Scientist: The target is an N-acetylglutamate synthase-like GNAT family acetyltransferase from Pseudomonadota: MEVLENQKEFLDDFIHLNEEWITTYFELEAADHALAENPFKIIEDGGYIFSLASNDRVHGVCSLFYEEDGVFELARMAVSPYSQGKGYGNKLIEAALSKLSEIGAKRVYLVSNTKLKPAIELYKKYGFNTIFEGQHPMYSRANIVMSRNVS

The starting design is a 64-residue minibinder: MTTKEQIEKVVKEKGKKGKTFLKAQNVGDPNAEDDPDYLDFLIFFKDGGRAVPVFVKLKKDANQ

The two are predicted to dock like this:
Amino acid sequence: MEVLENQKEFLDDFIHLNEEWITTYFELEAADHALAENPFKIIEDGGYIFSLASNDRVHGVCSLFYEEDGVFELARMAVSPYSQGKGYGNKLIEAALSKLSEIGAKRVYLVSNTKLKPAIELYKKYGFNTIFEGQHPMYSRANIVMSRNVS
Amino acid sequence: MTTKEQIEKVVKEKGKKGKTFLKAQNVGDPNAEDDPDYLDFLIFFKDGGRAVPVFVKLKKDANQ
């Protein structure tokens, strides 16, 4: 089982896996609906969608949104409830960081919520540091921004 | 140039690219040693349906 990148056949799974955890903790917002209408735009804009799949079953996904000036956002991390506790989040973030290193990116950041403790611990394990904590000026479900340089 | 004026300059430059100012906050740079002559700011912009944080170093002013 390996992490695959930019597989068009997994875009629906990418959306559905993310909507599943978002609706567990929060409500869907305009940004989520916009993403669901055209997830391929991430790829068109120079980003990446990663999928961990076996036998056409998707166990987890994440994405890299391109911003500018060599900066990316790690976003939309989701692991299937049926696949929890198997290190799949580790595999996804490792693949994303490896891609960033390969393409010569400068920095990656992420936006999250401090109540998602397993996710925050995972990000810290991979070298992300908190650069902002407090109510996000735009996202109602976010209260932490973390970043790391891409060495 | 004051810290406020430096932030306004960044806001103006990003505005030419269609980004709208949301918030600026003095933060530390956890990925580098502090430089006593500079302040680290995180400036949030709205860019389409997304918020984009921009990390900038601003020169300290005697009036700060």
């Amino acid at each position: 089982m390996e992490v695959l990148e930019n597989q068009k056949e997994f875009l629906d799974d990418f959306i559905h896996l993310n909507e599943e955890w978002i609706t567990t903790y929060f409500e869907l917002e305009a940004a989520d609906h916009a993403l669901a209408e055209n997830p391929f735009k991430i790829i068109e804009d120079g980003g990446y969608i990663f999928s961990l799949a076996s036998n056409d079953r998707v166990h987890g996904v994440c994405s890299l949104f391109y911003e500018e000036d060599g900066v990316f956002e790690l976003a939309r991390m989701a692991v299937s409830p049926y696949s929890q506790g198997k290190g799949y989040g580790n595999k996804l973030i490792e693949a994303a960081l490896s891609k960033l290193s390969e393409i010569g990116a400068k920095r990656v950041y992420l936006v999250s919520n401090t109540k998602l403790k397993p996710a925050i611990e995972l990000y810290k394990k991979y070298g992300f540091n908190t650069i902002f904590e407090g109510q996000h000026p735009m996202y109602s479900r976010a209260n932490i921004v973390m970043s790391r340089n891409v060495s | 140039m004051t810290t406020k004026e430096q932030i306004e300059k960044v806001v103006k430059e990003k505005g030419k690219k269609g980004k709208t100012f949301l918030k600026a906050q003095n933060v530390g740079d956890p990925n580098a040693e502090d430089d006593p002559d500079y302040l680290d700011f995180l400036i949030f912009f709205k860019d389409g349906g997304r918020a984009v944080p921009v990390f900038v170093k601003l020169k300290k002013d005697a009036n700060q």

Where does it sit?

Colleague: Mostly against the target's strands and a neighbouring loop. The target offers an acidic patch at Glu67, Glu68 and Glu73, a positive charge at Arg107, and nonpolar surface at Ile131, Phe132, Pro137 and Met138. All structures and binding effects here are computed rather than measured.

Scientist: What is the expected effect of changing the binder's Arg50 to Met?

Colleague: It is expected to diminish binding. Arg50, on the binder's third strand, rests against the target's Phe65 and forms salt bridges with Glu67 and Glu73. The mutant cannot be placed reliably, plausibly because neutral methionine cannot pair with those acids.

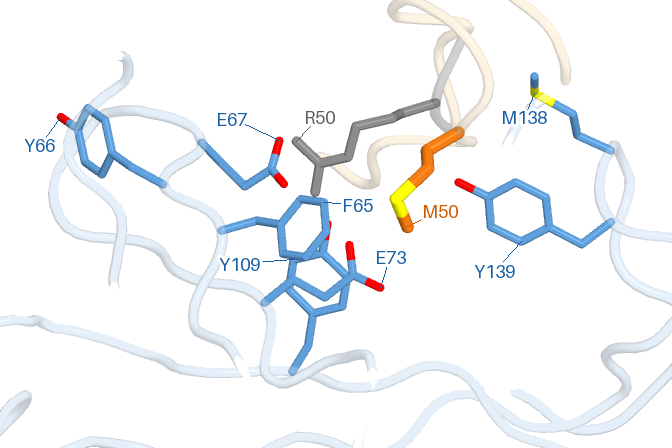
Arg50 to Met, overlaid on the earlier pose, with the old side chain gray, the new one orange, and target residues including Phe65, Glu67 and Glu73 blue. The close-ups each come from a single predicted structure, whose polar contacts are dashed; the discussion ignores those that don't recur across predictions.

Scientist: Is binding enhanced by Asn31 to Tyr?

Colleague: No, it is predicted to be essentially unaltered. This loop asparagine hydrogen-bonds to the target's Asn129. Tyrosine lies against target residues Asn129 and Ser147 through Asn149 and bonds to the backbone nearby, but the added contacts bring no evident advantage, so Asn31 stays.

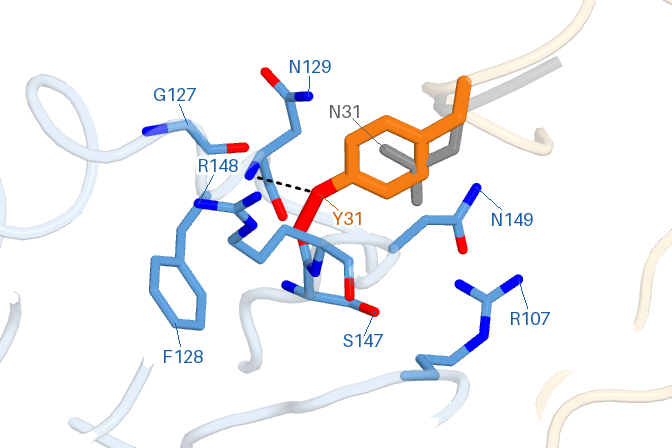
Asn31 to Tyr, with target residues Asn129, Ser147, Arg148 and Asn149.

Scientist: After Pro30 to Tyr, does binding go down?

Colleague: No, predicted binding stays level. In the same loop, proline touches the target's Asn129 and Ile131. Tyrosine spreads along target residues Thr130 through Glu133 and bonds to the Glu133 backbone, but the binder's Asn31 loses its hydrogen bond. Gain and loss may cancel, and Pro30 stays.

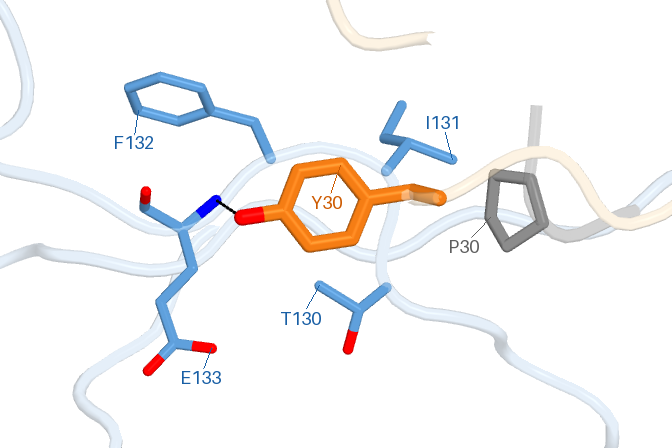
Pro30 to Tyr, with the old binder overlaid on the new pose beside target residues Thr130 through Glu133.

Scientist: What should I expect from Asp47 to Lys together with Phe55 to Glu?

Colleague: Enhanced binding is expected, and this becomes the best design so far. On the third strand, Phe55 leans on the target's Arg107; glutamate keeps that contact, adds a salt bridge and touches Ile131. Position 47, on the second strand, has no stable contact either way, while the binder's Lys19 gains a salt bridge to the target's Glu68. Better charge matching is a likely reason, but neither change can be credited alone.

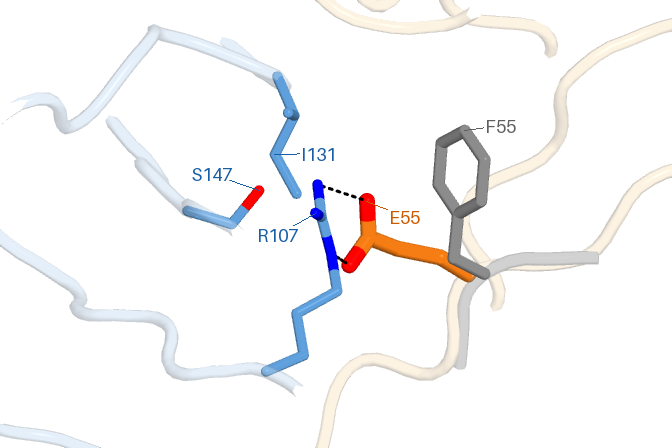
Phe55 to Glu, with target residues Arg107, Ile131 and Ser147.

Scientist: On that design, does Gly28 to His enhance binding?

Colleague: No, the prediction is essentially unaltered. This loop glycine grazes the target's Ile131, and histidine only brushes Thr130 and Ile131. The binder's Asn31 gains hydrogen bonds to the target's Ser147 and Asn149 without clear benefit, so the mutant is set aside.

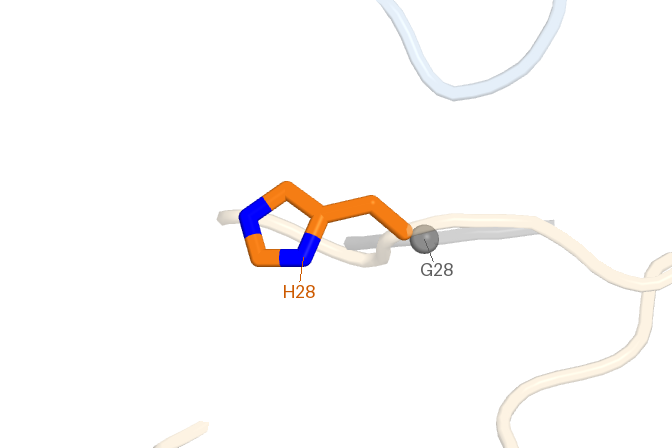
Gly28 to His, with no target residue close enough to be drawn.

Scientist: Does binding drop after Leu42 to Gln?

Colleague: Yes, predicted binding drops sharply. Leu42, on the second strand, sits against the target's Ile131 and Phe132. With glutamine, no dependable bound arrangement emerges, probably because a polar amide suits that greasy patch poorly.

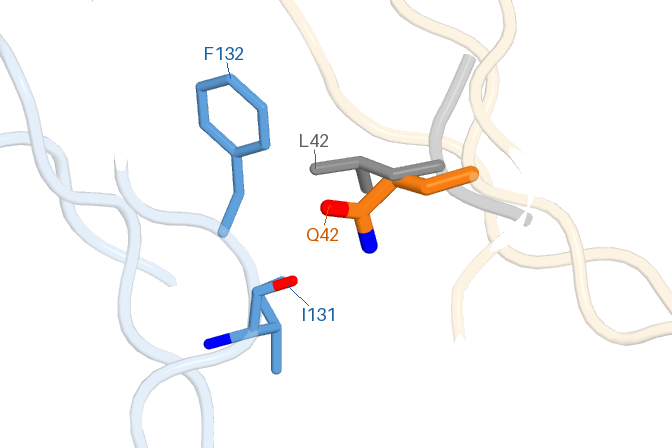
Leu42 to Gln, with target residues Ile131 and Phe132.

Scientist: What is Leu22 to Trp expected to do?

Colleague: It is expected to diminish binding greatly. Leu22, on the first strand, nestles against the target's Met138. Tryptophan is also hydrophobic, but its double ring may be too bulky here, and the mutant's placement is uncertain.

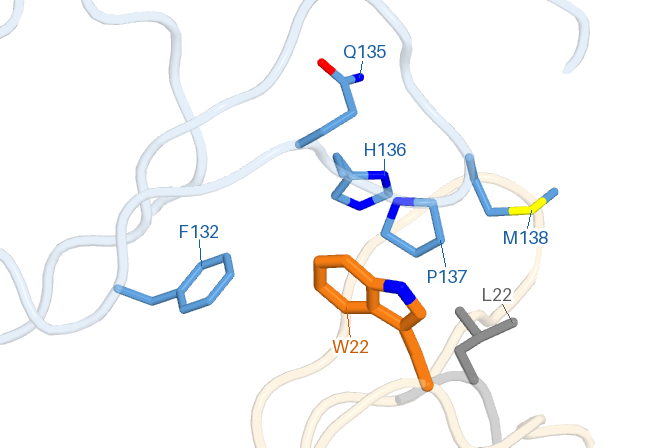
Leu22 to Trp, with target residues His136, Pro137 and Met138.

Scientist: Is binding enhanced by Lys14 to Gln?

Colleague: No, it is computed to be about the same, and Lys14 stays. This helix residue gives up its salt bridge to the target's Glu68, which glutamine hardly reaches. The binder's Lys47 and Lys17 gain bridges to the target's Glu68 and Asp69, respectively, and may compensate.

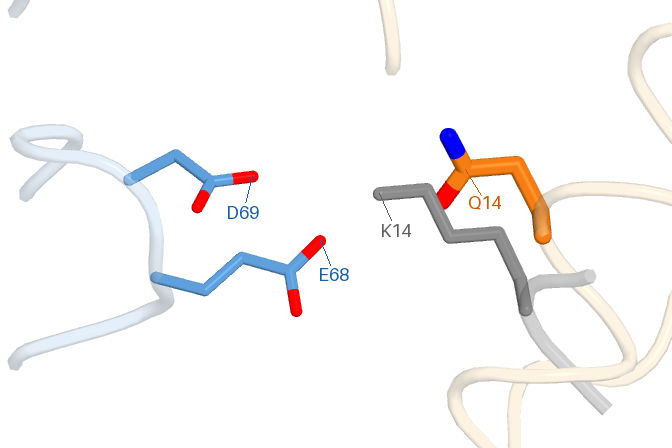
Lys14 to Gln, with target residues Glu68 and Asp69.

Scientist: With both Leu22 to Tyr and Pro53 to Ile, does binding go down?

Colleague: No, it stays level in the prediction, so the pair is not kept. Tyrosine retains the contact with the target's Met138 and adds Pro137. On the third strand, isoleucine retains the contact with the target's Tyr109, adds a backbone hydrogen bond to it and reaches Val145, which the binder's Phe44 stops touching. This mutant alone cannot separate the two effects.

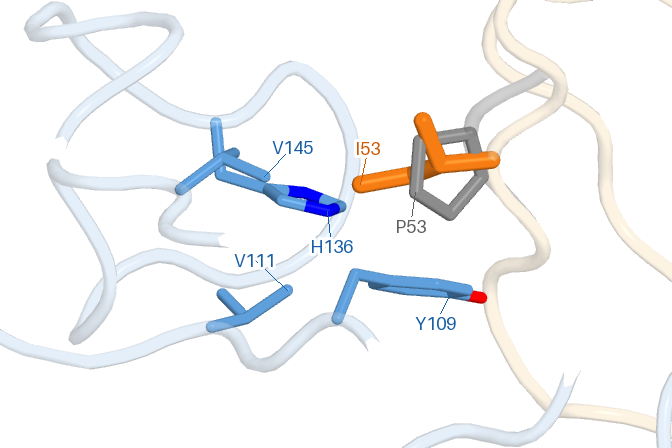
Pro53 to Ile, with target residues Tyr109, Val111, His136 and Val145.

Scientist: What effect is expected from Val27 to Met?

Colleague: Essentially none is expected. This loop valine skims the target's Ile131 and Phe132, while methionine settles on Ile131 alone. That seems an even trade, and Val27 stays.

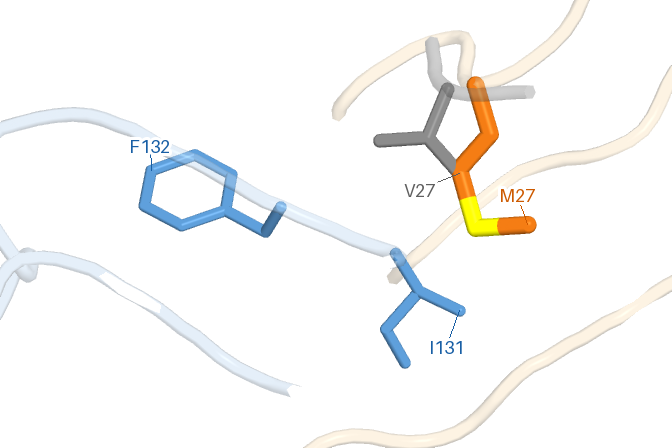
Val27 to Met, with target residues Ile131 and Phe132.

Scientist: Do Leu42 to His and Arg50 to Glu together enhance binding?

Colleague: No, predicted binding is greatly diminished, with no trustworthy placement. Histidine brings polarity where leucine meets the target's Ile131 and Phe132, and glutamate puts negative charge where arginine pairs with the target's Glu67 and Glu73. Both could hurt, but their shares are unknown.

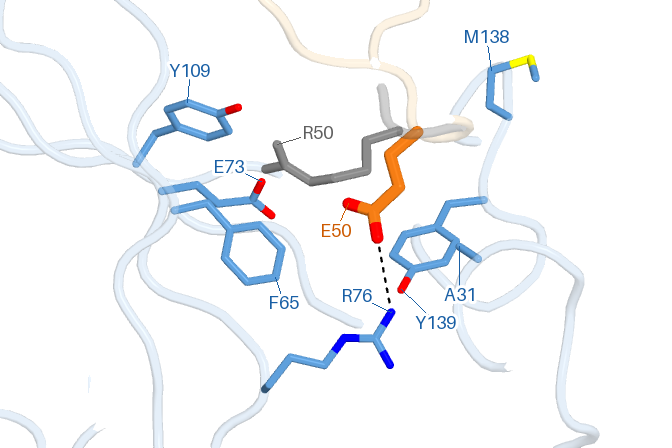
Arg50 to Glu, with target residues Phe65, Glu73 and Arg76.

Scientist: After Arg50 to Trp, does binding go down?

Colleague: Yes, it is predicted to fall. Tryptophan lies against the target's Ala31, Leu35 and Phe65, but the salt bridges are gone. As with methionine, a nonpolar side chain seems unable to stand in for the positive charge.

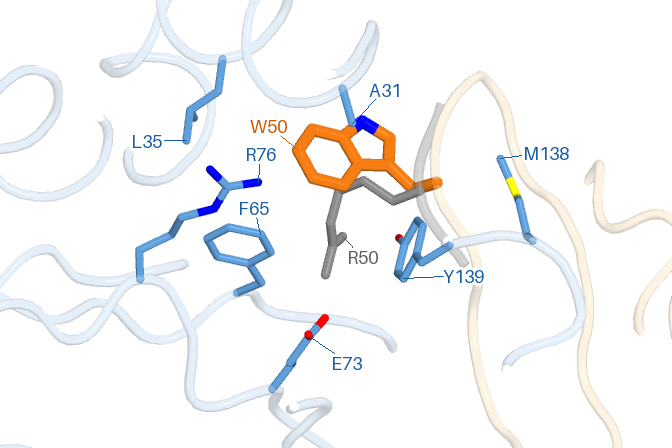
Arg50 to Trp, with target residues Ala31, Leu35, Phe65 and Glu73.

Scientist: What is the expected effect of Pro53 to Ile alone?

Colleague: It is expected to enhance binding greatly, making this the best design so far. Proline touches the target's Tyr109 but has no backbone NH to donate. Isoleucine makes a backbone hydrogen bond to Tyr109 and fits against both it and Val145, which probably explains the gain. The binder's Leu22 and Val27 also settle against the target's Pro137 and Phe132, respectively. By inference, Tyr22 cancels this benefit in the earlier pair.

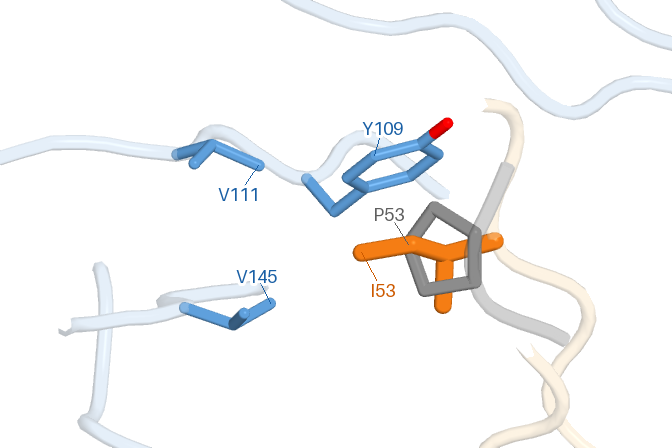
Pro53 to Ile, with target residues Tyr109, Val111 and Val145.

Scientist: With Ile53 in place, is binding enhanced by Leu22 to Pro?

Colleague: No, it is predicted to be far weaker. Leucine now covers the target's Pro137 and Met138, whereas the mutant finds no convincing position. Proline may distort the binder's first strand as well as remove that packing.

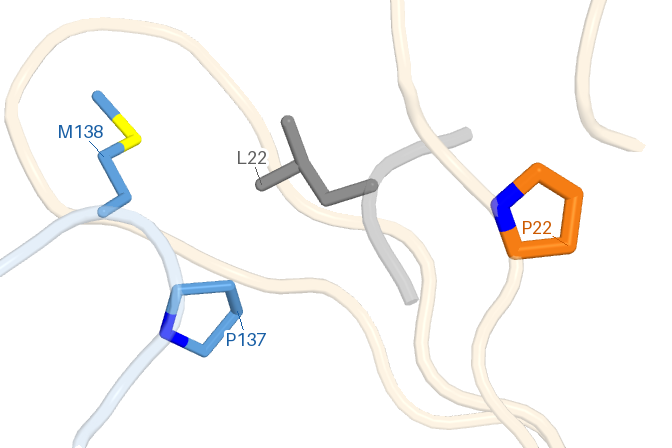
Leu22 to Pro, overlaid on the earlier pose beside target residues Pro137 and Met138.

Scientist: Does binding fall after Gln25 to Val?

Colleague: No, modelled binding holds level, and Gln25 stays. Either side chain rests on the target's Phe132 from the first strand, suggesting that the amide is not essential.

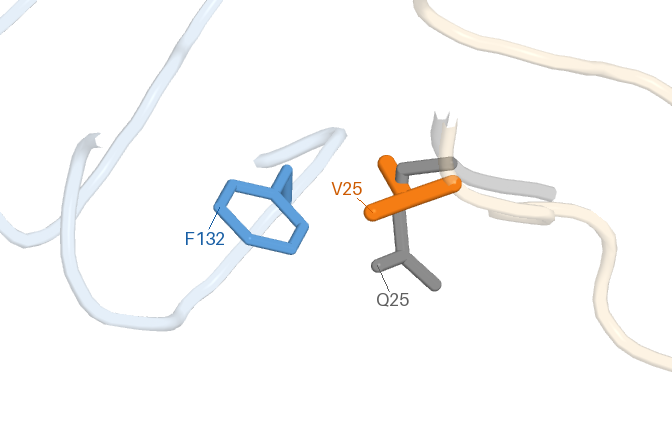
Gln25 to Val, with target residue Phe132.

Scientist: What is expected from Gly28 to His on this design?

Colleague: It is expected to enhance binding, and it is kept. Glycine has no lasting contact here, and histidine only grazes the target's Ile131, while the binder's Asn31 gains hydrogen bonds to the target's Ser147 and Asn149. Similar bonds appear in the earlier His28 mutant without benefit, so the contacts do not explain the difference.

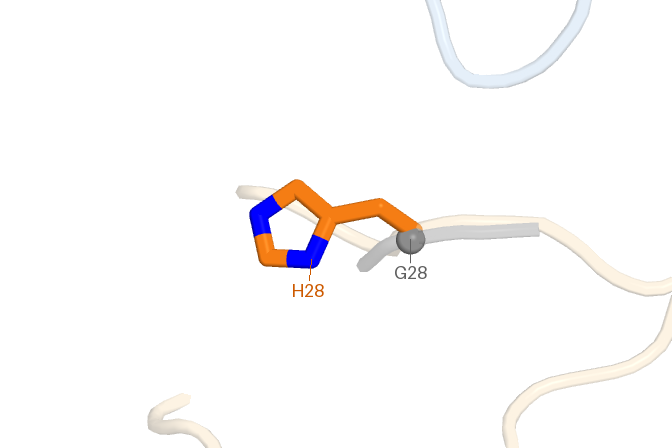
Gly28 to His, with no target residue near enough to show.

Scientist: Which design is best overall?

Colleague: The one combining Gly28 to His, Asp47 to Lys, Pro53 to Ile and Phe55 to Glu. It is predicted to bind far better than the start, with a confidently modelled interface: MTTKEQIEKVVKEKGKKGKTFLKAQNVHDPNAEDDPDYLDFLIFFKKGGRAVIVEVKLKKDANQ

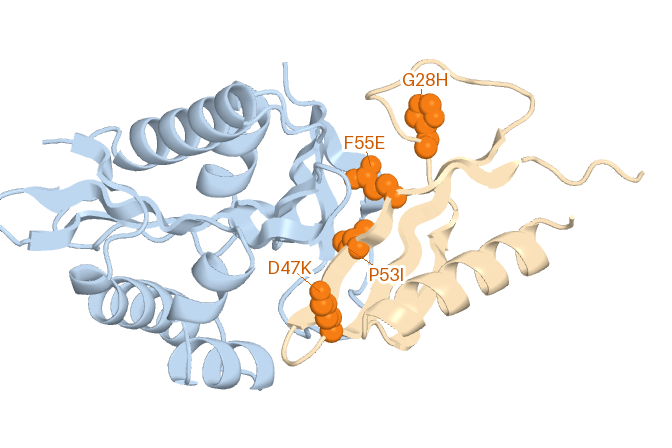
The whole final complex, with the target pale blue, the binder pale orange and the changed side chains as orange spheres.

Scientist: So what does this target want from a binder?

Colleague: The predictions favor nonpolar packing flanked by matched charges. The binder's Leu22 and Leu42, joined by Phe44, cover the target's Ile131, Phe132, Pro137 and Met138. Binder position 53 does better with isoleucine, which offers a backbone NH and a branched side chain to the target's Tyr109 and Val145 region.

They also favor the binder's Arg50 against the target's Glu67 and Glu73. The best design places lysines near the target's Glu68 and an acid opposite its Arg107, though support for Lys47 and Glu55 comes only as a pair. The binder's loop at positions 27 to 31 tolerates changes, but extra contacts there seldom help, and His28 helps only once Ile53 is present. Avoid removing the positive charge at binder position 50, putting a polar side chain at 42, or placing proline or a large aromatic ring at 22.